# Shaping a minibinder against an acyl-CoA dehydrogenase domain

Our starting design is a largely helical, 77-residue minibinder with no convincingly modelled way of sitting on its target, an acyl-CoA dehydrogenase/oxidase C-terminal domain-containing protein from Pseudomonadota.

Target: MSQYGKIWNCLGAMGAAEFCWNAALEYSLEREQFGKPLASKQLVQNKLADMQTEITLGLQSVLRLGRLIDDGKMKPEMISLLKRNNCQKGLEIARISRDIHGGNGISDEYHVIRHCMNLEAVNTYEGTYDIHGLILGKSQTSMEAF

Starting design: MLDYMRRFMKMSSEELRKFAEIMLKIVAKKTGKIVKDYEKVLEEPDFNRGFLLAIIGKYMPFLSEEDIKEIFKEVDQ

The two are predicted to dock like this:
Amino acid sequence: MSQYGKIWNCLGAMGAAEFCWNAALEYSLEREQFGKPLASKQLVQNKLADMQTEITLGLQSVLRLGRLIDDGKMKPEMISLLKRNNCQKGLEIARISRDIHGGNGISDEYHVIRHCMNLEAVNTYEGTYDIHGLILGKSQTSMEAF
Amino acid sequence: MLDYMRRFMKMSSEELRKFAEIMLKIVAKKTGKIVKDYEKVLEEPDFNRGFLLAIIGKYMPFLSEEDIKEIFKEVDQ
């Protein structure tokens, strides 16, 4: 798959993450435990904030890469950086969303699970997290680790 | 590339759904198989912007530049 495929996967991973984040937010506002919404719990609010943070950063980073491509200034390690980060963070966000659902909310949980499966596939396509880490390491040190 | 990325980030869920629907039909015509798993998903009313962007991102590599321009032409009308 071309370098453009990797870039679109970076955007799509953040799109999947955004879906999972919104699903977790909606569920946590509606689902109660001990008479209070899950969203009232500090641990849940922290998880939602972490999700929002990583999605925001990941989307802005993709926009920056797009500008660099248009300006002819893109380097292959920049794609590795974003693919590595956004695919892994997207998968982590989907897993956190699934954990917040706890096996409830059949329709939302089904779509969250589907996104997890797609993000596992994307994380394997176009080089794994570890392979892109080694590409960045070589770029930084001028030394191959593999 | 930046212009497409900015456009997708500004599109409403309705516009993204329209893009995805047309895109999936084009990809289905080109490949014959892969897209059928997502047709049921696109018919459900609960899809948000993020899910539609994930679908678009997954299948964008199957589209030529001409395909993309044709889809936007339809979405804009």
């Amino acid at each position: 798959m071309s370098q453009y495929g990797k870039i679109w996967n970076c955007l799509g991973a953040m799109g999947a993450a955004e879906f999972c984040w919104n699903a977790a937010l909606e569920y946590s506002l509606e689902r109660e435990q001990f008479g209070k919404p899950l969203a009232s719990k500090q641990l849940v609010q922290n998880k939602l904030a972490d999700m929002q943070t990583e999605i925001t950063l990941g989307l802005q980073s993709v926009l920056r890469l797009g500008r660099l491509i248009d300006d002819g200034k893109m380097k292959p390690e920049m794609i590795s950086l974003l693919k590595r980060n956004n695919c892994q963070k997207g998968l982590e966000i989907a897993r956190i969303s699934r954990d917040i659902h706890g096996g409830n909310g059949i329709s939302d949980e089904y779509h969250v699970i589907r996104h997890c499966m797609n993000l596992e596939a994307v994380n394997t396509y176009e080089g794994t997290y570890d392979i892109h880490g080694l590409i960045l390491g070589k770029s930084q040190t001028s030394m191959e680790a593999f | 590339m930046l212009d497409y990325m900015r456009r997708f980030m500004k599109m409403s869920s309705e516009e993204l759904r329209k893009f995805a629907e047309i895109m999936l039909k084009i990809v289905a015509k080109k490949t014959g198989k892969i897209v059928k798993d997502y047709e049921k998903v696109l018919e459900e009313p609960d899809f948000n912007r993020g899910f539609l962007l994930a679908i678009i991102g997954k299948y964008m590599p199957f589209l030529s530049e001409e395909d993309i321009k044709e889809i936007f032409k339809e979405v804009d009308q």

Every structure and binding effect here is computed, and however believable, none is measured. Each mutant is built from and compared with the best design so far, the template. Mutations are always in the binder.

## 1. G50S, A54W, M60I

What do G50S, A54W and M60I do to helix 4? Together they are predicted to be harmful. Two small side chains grow and a flexible one becomes branched, but neither design docks reliably, so contacts cannot tell us why.

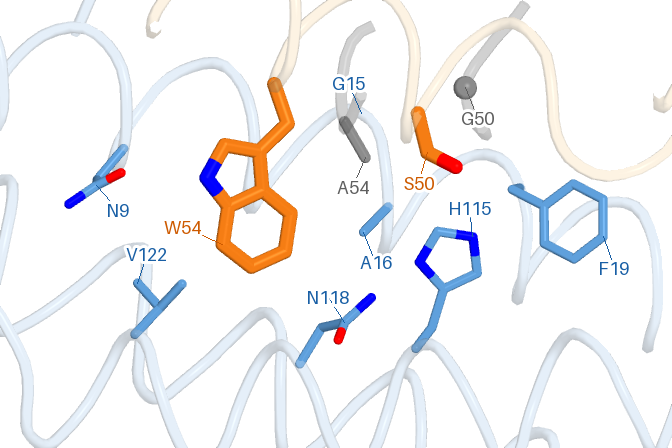
A54W and G50S near target Gly15, Ala16 and Phe19, with old side chains gray, new ones orange and target residues blue. The close-ups each come from a single predicted structure, whose polar contacts are dashed; the text goes by what most predictions agree on, which may be fewer bonds.

## 2. G50Q, F51T, M60L

How does the same helix take G50Q, F51T and M60L? The mutant underperforms in silico. Polar groups replace a glycine and an aromatic ring, while position 60 stays hydrophobic. The binder's placement remains too uncertain to interpret.

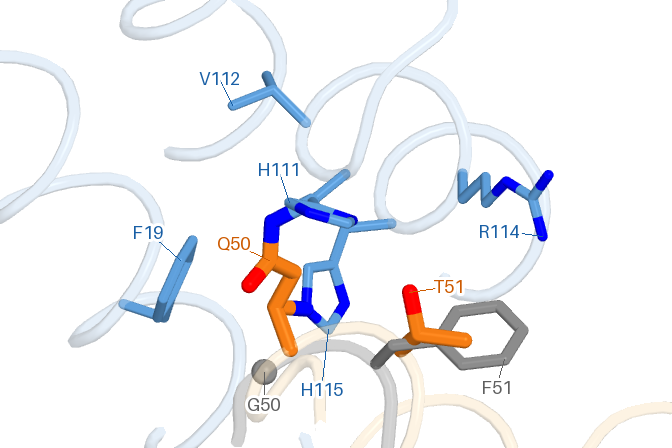
G50Q and F51T near target Phe19, Val112 and His115, with the old binder laid onto the new pose.

## 3. E44L, F47W

What about E44L and F47W, in the loop before helix 4? They are predicted to be harmless, though no real gain. Removing a charge and enlarging a ring brings no settled pose, and the template stays.

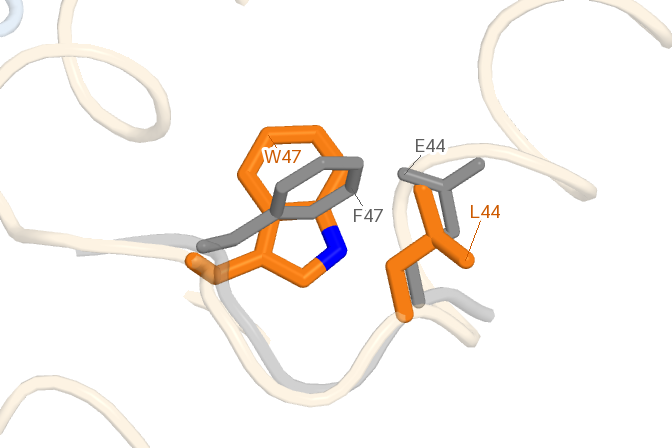
F47W and E44L, with the old binder laid onto the new pose and no target residue close enough to draw.

## 4. F8W, N48R, G50H

Do F8W in helix 1, N48R in the loop and G50H in helix 4 make a difference? They are expected to hurt. All three add bulk, but without a trustworthy pose the cause stays open.

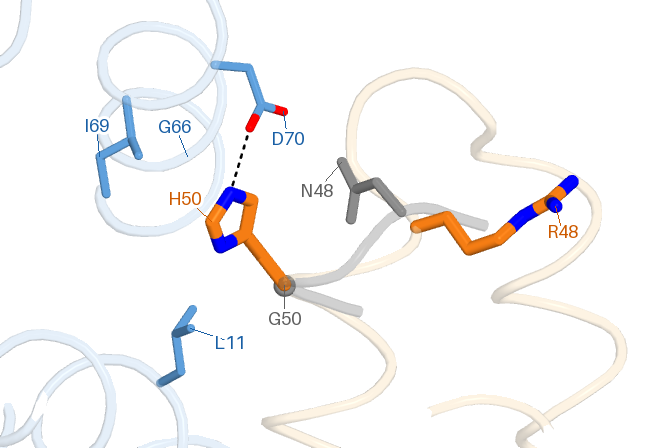
G50H and N48R near target Leu11, Ile69 and Asp70, with the old binder laid onto the new pose.

## 5. Y38K, A54G

What follows from Y38K in helix 3 and A54G in helix 4? This is expected to be a weaker binder. Glycine tends to loosen helices, which may matter, though there is still no dependable interface to inspect.

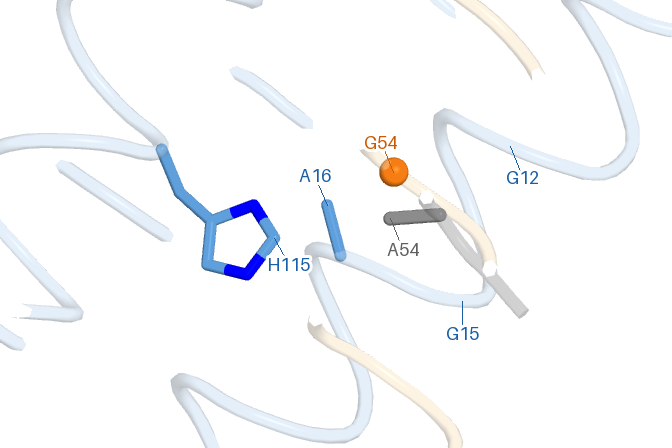
A54G near target Gly12, Gly15, Ala16 and His115.

## 6. M5I, K58Q

How do M5I in helix 1 and K58Q in helix 4 fare? The mutant outperforms in silico by a wide margin and becomes the template.

A defined pose now appears. Ile5 nestles against target Ile7, Trp8, Val62 and Leu63, while Gln58 rests on target Asn123. A branched hydrocarbon suits that oily patch, and losing lysine's charge may ease the approach of helix 4. We cannot divide the credit.

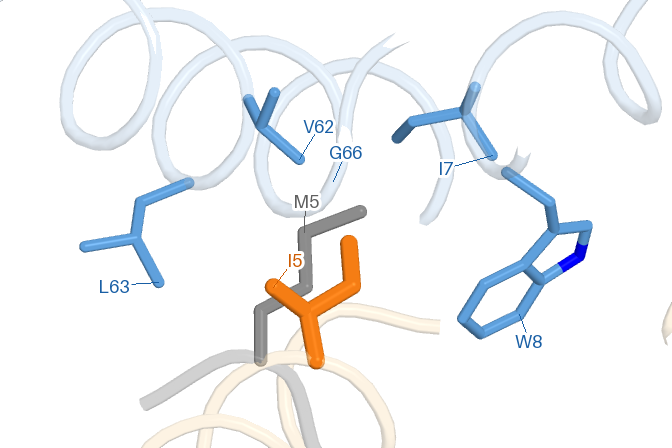
M5I among target Ile7, Trp8, Val62 and Leu63.

## 7. L2Y, N48K

What happens with L2Y in helix 1 and N48K in the loop? The pair is predicted to be helpful, and both are carried forward.

Like the leucine, Tyr2 lies on target Leu63 and Arg67 and hydrogen-bonds through its backbone to Asp70. Lys48 keeps the asparagine's contact with target Phe19 and adds a salt bridge to Glu26. Binder Arg6 also no longer sits near the like charge of target Arg67. Better electrostatics may outweigh the packing lost by binder Tyr38 and Phe47.

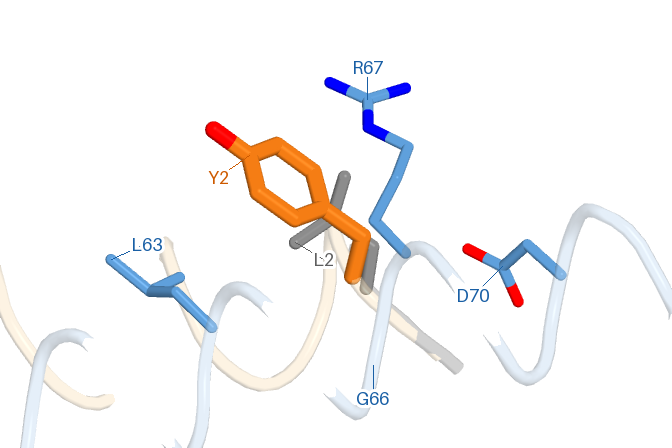
L2Y beside target Leu63, Arg67 and Asp70.

## 8. M9I, Y38K, P45K

Where do M9I, Y38K and P45K lead? They are expected to neither help nor hurt, so none is adopted.

In helix 1, Ile9 covers target Leu59 and Leu63 just as methionine does. Lys38 gives up tyrosine's contact with target His115, and loop position 45 stays off the target. Elsewhere, a gain at target Glu18 may offset losses at Cys116 and Leu119.

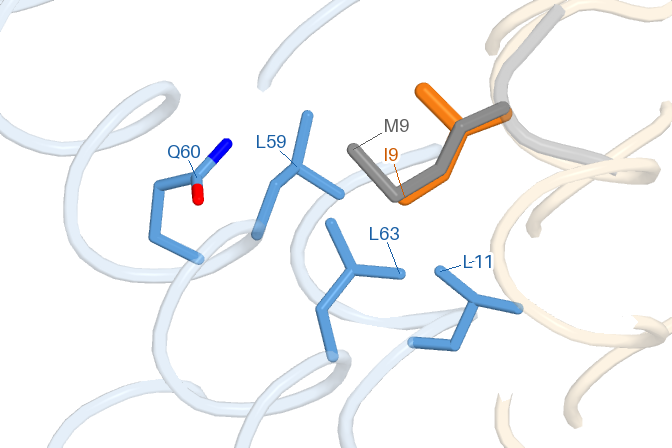
M9I near target Leu11, Leu59 and Leu63.

## 9. Y2N, R6K, F51R

How does the interface respond to Y2N, R6K and F51R? They are predicted to be very harmful.

Asn2 swaps packing on target Leu63 for a hydrogen bond to its backbone, and Lys6 leans on that leucine. Phe51 in the template fits against target Phe19, Val112, His115 and Cys116. Arg51 loses the valine and cysteine and brings its charge near target Arg114. Repulsion and poorer hydrophobic packing are plausible causes.

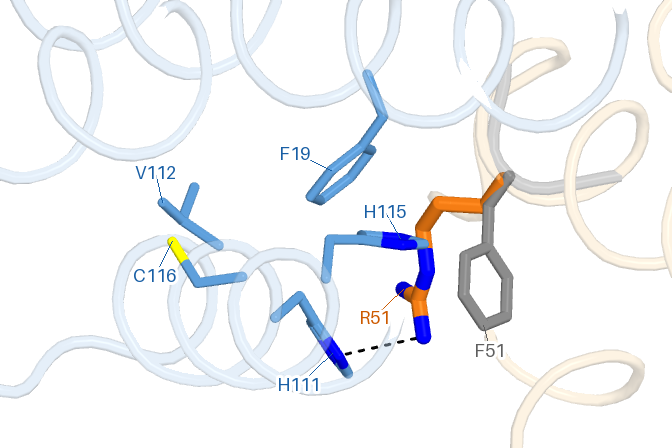
F51R among target Phe19, Val112, His115 and Cys116.

## 10. K48N, G50F, G57D

What comes of K48N, G50F and G57D? We get what is expected to be a much weaker binder, with no reliable pose.

Asn48 removes the charge that pairs with target Glu26. In the template, Gly50 skims target Gly15, Ala16, Glu18 and Phe19, and Gly57 skims Trp8, Asn9 and Gly12. Helix 4 probably runs too close to the target here to admit these side chains.

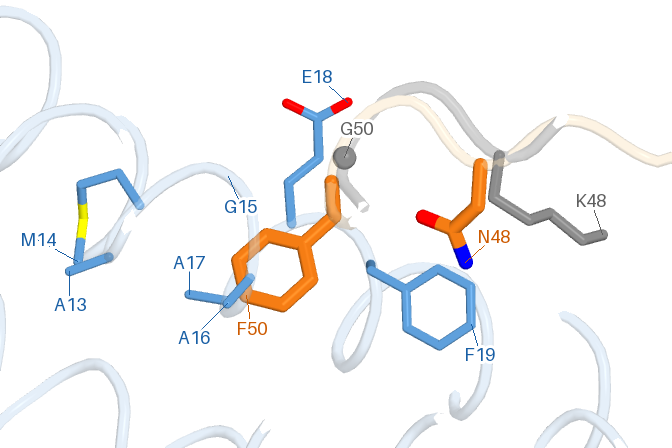
G50F and K48N near target Gly15, Glu18 and Phe19, with the mutant laid onto the template's pose.

## 11. F51M, I56V

And F51M with I56V, both in helix 4? This pair underperforms in silico.

Met51 retains target Phe19 and His115 but trades Val112 and Cys116 for His111, and binder Gln58 loses target Leu119. Position 56 makes no lasting target contact either way, so trimming it might affect the binder's own packing.

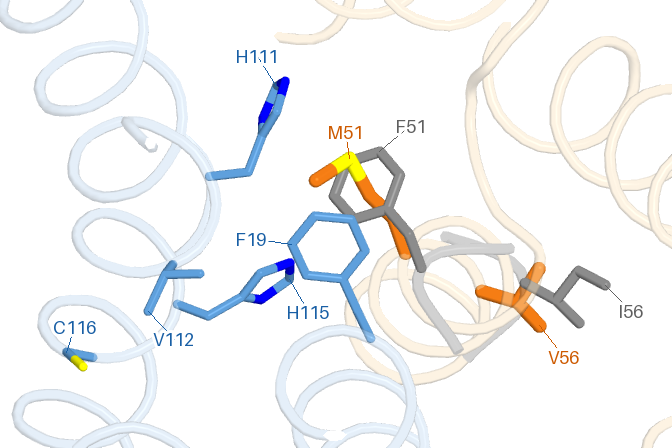
F51M and I56V, shown with target Phe19, His111, Val112 and His115.

## 12. F8I, E21I, F51M

What if F51M comes with F8I and E21I instead? The combination is expected to help, and it becomes the template.

Ile8 takes over phenylalanine's contact with target Trp8, and position 21 in helix 2 stays off the interface. Met51 now rests on target Phe19 and Val112. The contacts do not explain the gain, but comparison with mutant 11 shows that we cannot judge Met51 apart from its companions.

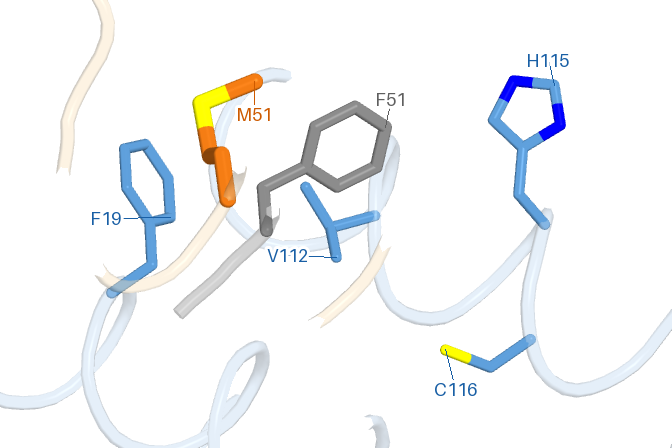
F51M beside target Phe19, Val112, His115 and Cys116.

## 13. I8W, M51Y, Y59A

What do I8W, M51Y and Y59A bring? The mutant underperforms badly in silico.

Binder Trp8 adds target Leu11 to its contacts. Tyr51 leaves target Val112 and hydrogen-bonds to His111 and the backbone of Leu134, while Ala59 forfeits tyrosine's packing on target Leu119. The pose shifts toward target Ile135 and Leu136, and binder Met1 and Ile5 lose target Ile7. The new contacts seem poor compensation for disturbing helix 1.

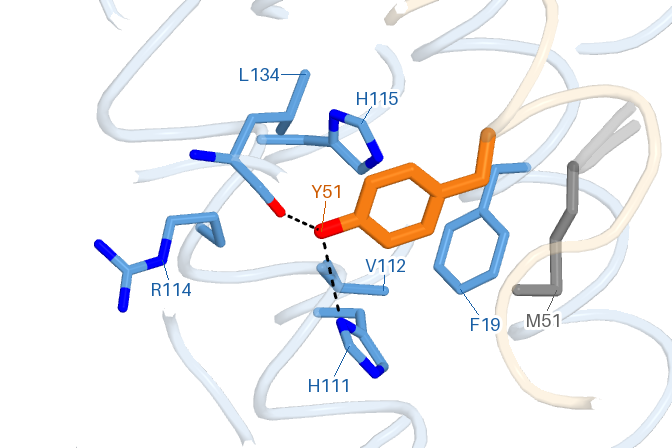
M51Y near target Phe19, His111, His115 and Leu134.

## 14. Y38F, K48L, L53K

How about Y38F, K48L and L53K? These are expected to hurt.

Position 38 is off the target before and after. Leu48 loses lysine's contact with target Phe19, and Lys53 exchanges packing on target Gly15 for a salt bridge to Glu18. Binder Met9 also lets go of target Leu11. An exposed ion pair may be worth less than the packing surrendered.

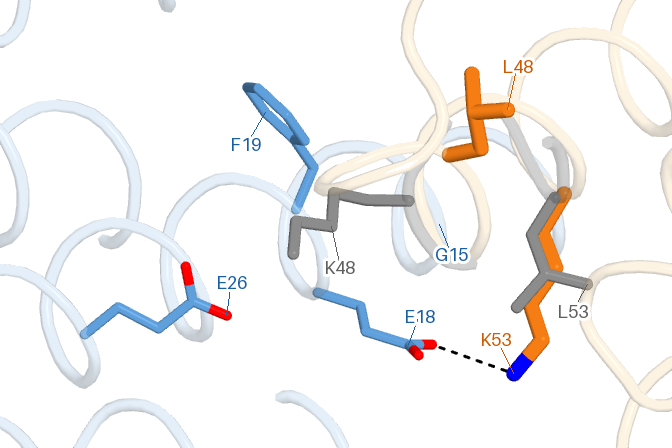
L53K and K48L near target Gly15, Glu18, Phe19 and Glu26.

## 15. R6H, K33P, R49I

What is the effect of R6H, K33P and R49I? It is predicted to be severely harmful.

His6 loses arginine's glancing contact with target Leu63, and loop position 33 stays clear of the target. At the start of helix 4, Ile49 cannot keep arginine's salt bridge to target Glu18. The binder docks differently, with the Ile49 backbone bonding to target Asp70, which suggests the bridge helps set its orientation.

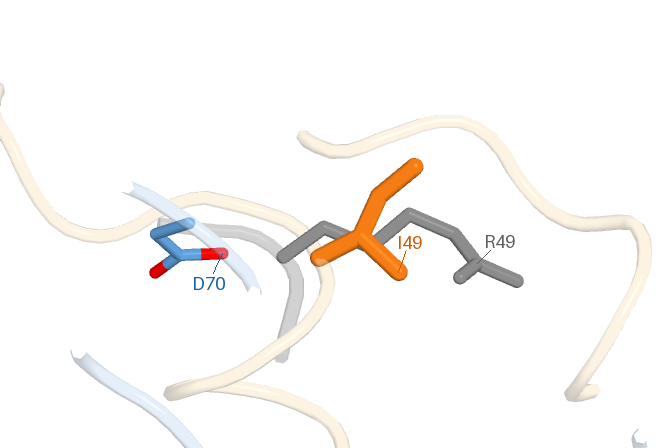
R49I near target Asp70, with the old binder laid onto the new pose.

## 16. M9I, S13Q, E65M

How do M9I, S13Q and E65M compare with the template? The mutant is expected to be a stronger binder, and all three are kept.

Ile9 preserves methionine's contacts with target Leu11, Leu59 and Leu63. Positions 13 and 65, in helices 2 and 5, have no steady hold on the target. Target Trp8 gains binder Ile68 as a neighbor and loses binder Tyr4. The benefit may be indirect, particularly as M9I also appears in the neutral mutant 8.

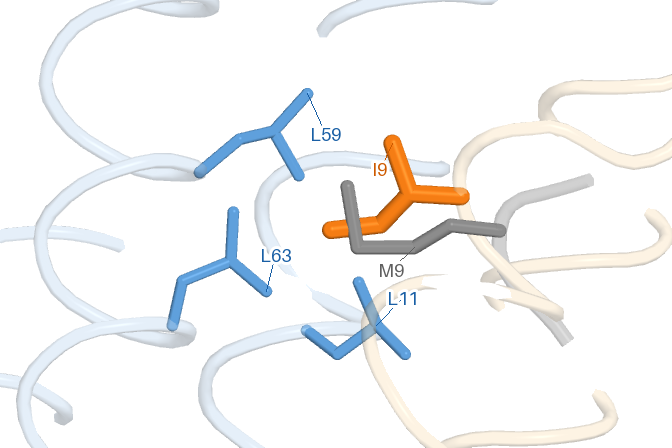
M9I against target Leu11, Leu59 and Leu63.

## 17. R6E, R49Y

What do R6E and R49Y do? They are expected to hurt greatly.

Glu6 drops arginine's light touch on target Leu63. Tyr49 loses the salt bridge to target Glu18 and merely grazes Asp70 in a different pose. This echoes mutant 15, although both mutants also replace Arg6, so neither isolates the bridge.

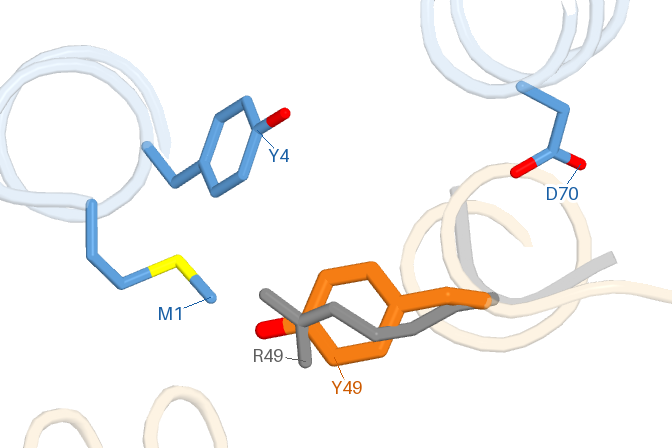
R49Y near target Met1, Tyr4 and Asp70, with the old binder laid onto the new pose.

## What the target asks of a binder

The best design is mutant 16, which has a confidently modelled interface and far outperforms the start in silico. It carries L2Y, M5I, F8I, M9I, S13Q, E21I, N48K, F51M, K58Q and E65M.

Final design: MYDYIRRIIKMSQEELRKFAIIMLKIVAKKTGKIVKDYEKVLEEPDFKRGMLLAIIGQYMPFLSMEDIKEIFKEVDQ

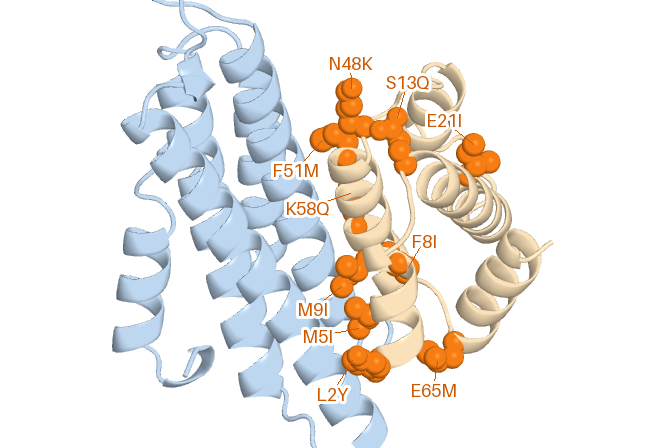
The final complex, with the target pale blue, the binder pale orange and side chains that differ from the start as orange spheres.

The predictions favor a hydrophobic face on helix 1. Binder Ile5, Ile8 and Ile9 cover the patch formed by target Ile7, Trp8, Leu11, Leu59, Val62 and Leu63. Binder Met1 and Tyr2 extend that packing and hydrogen-bond through their backbones to target Asp70, while binder Met60, Pro61 and Ile68 surround target Trp8.

Along helix 4, they favor small residues where the proteins come closest: binder Gly50, Ala54 and Gly57, facing target Glu18, Ala16 and Asn9. Binder Arg49 supplies a positive charge for target Glu18, Lys48 and Met51 pack on target Phe19, Leu53 covers target Gly15, and neutral Gln58 hydrogen-bonds to target His115.

Because mutations always come in groups, each preference is an inference. With that caution, the predictions argue against bulk at binder positions 50 and 57, charged or polar groups at 51, replacing the arginines at 6 and 49, and trading established hydrophobic packing for new polar contacts.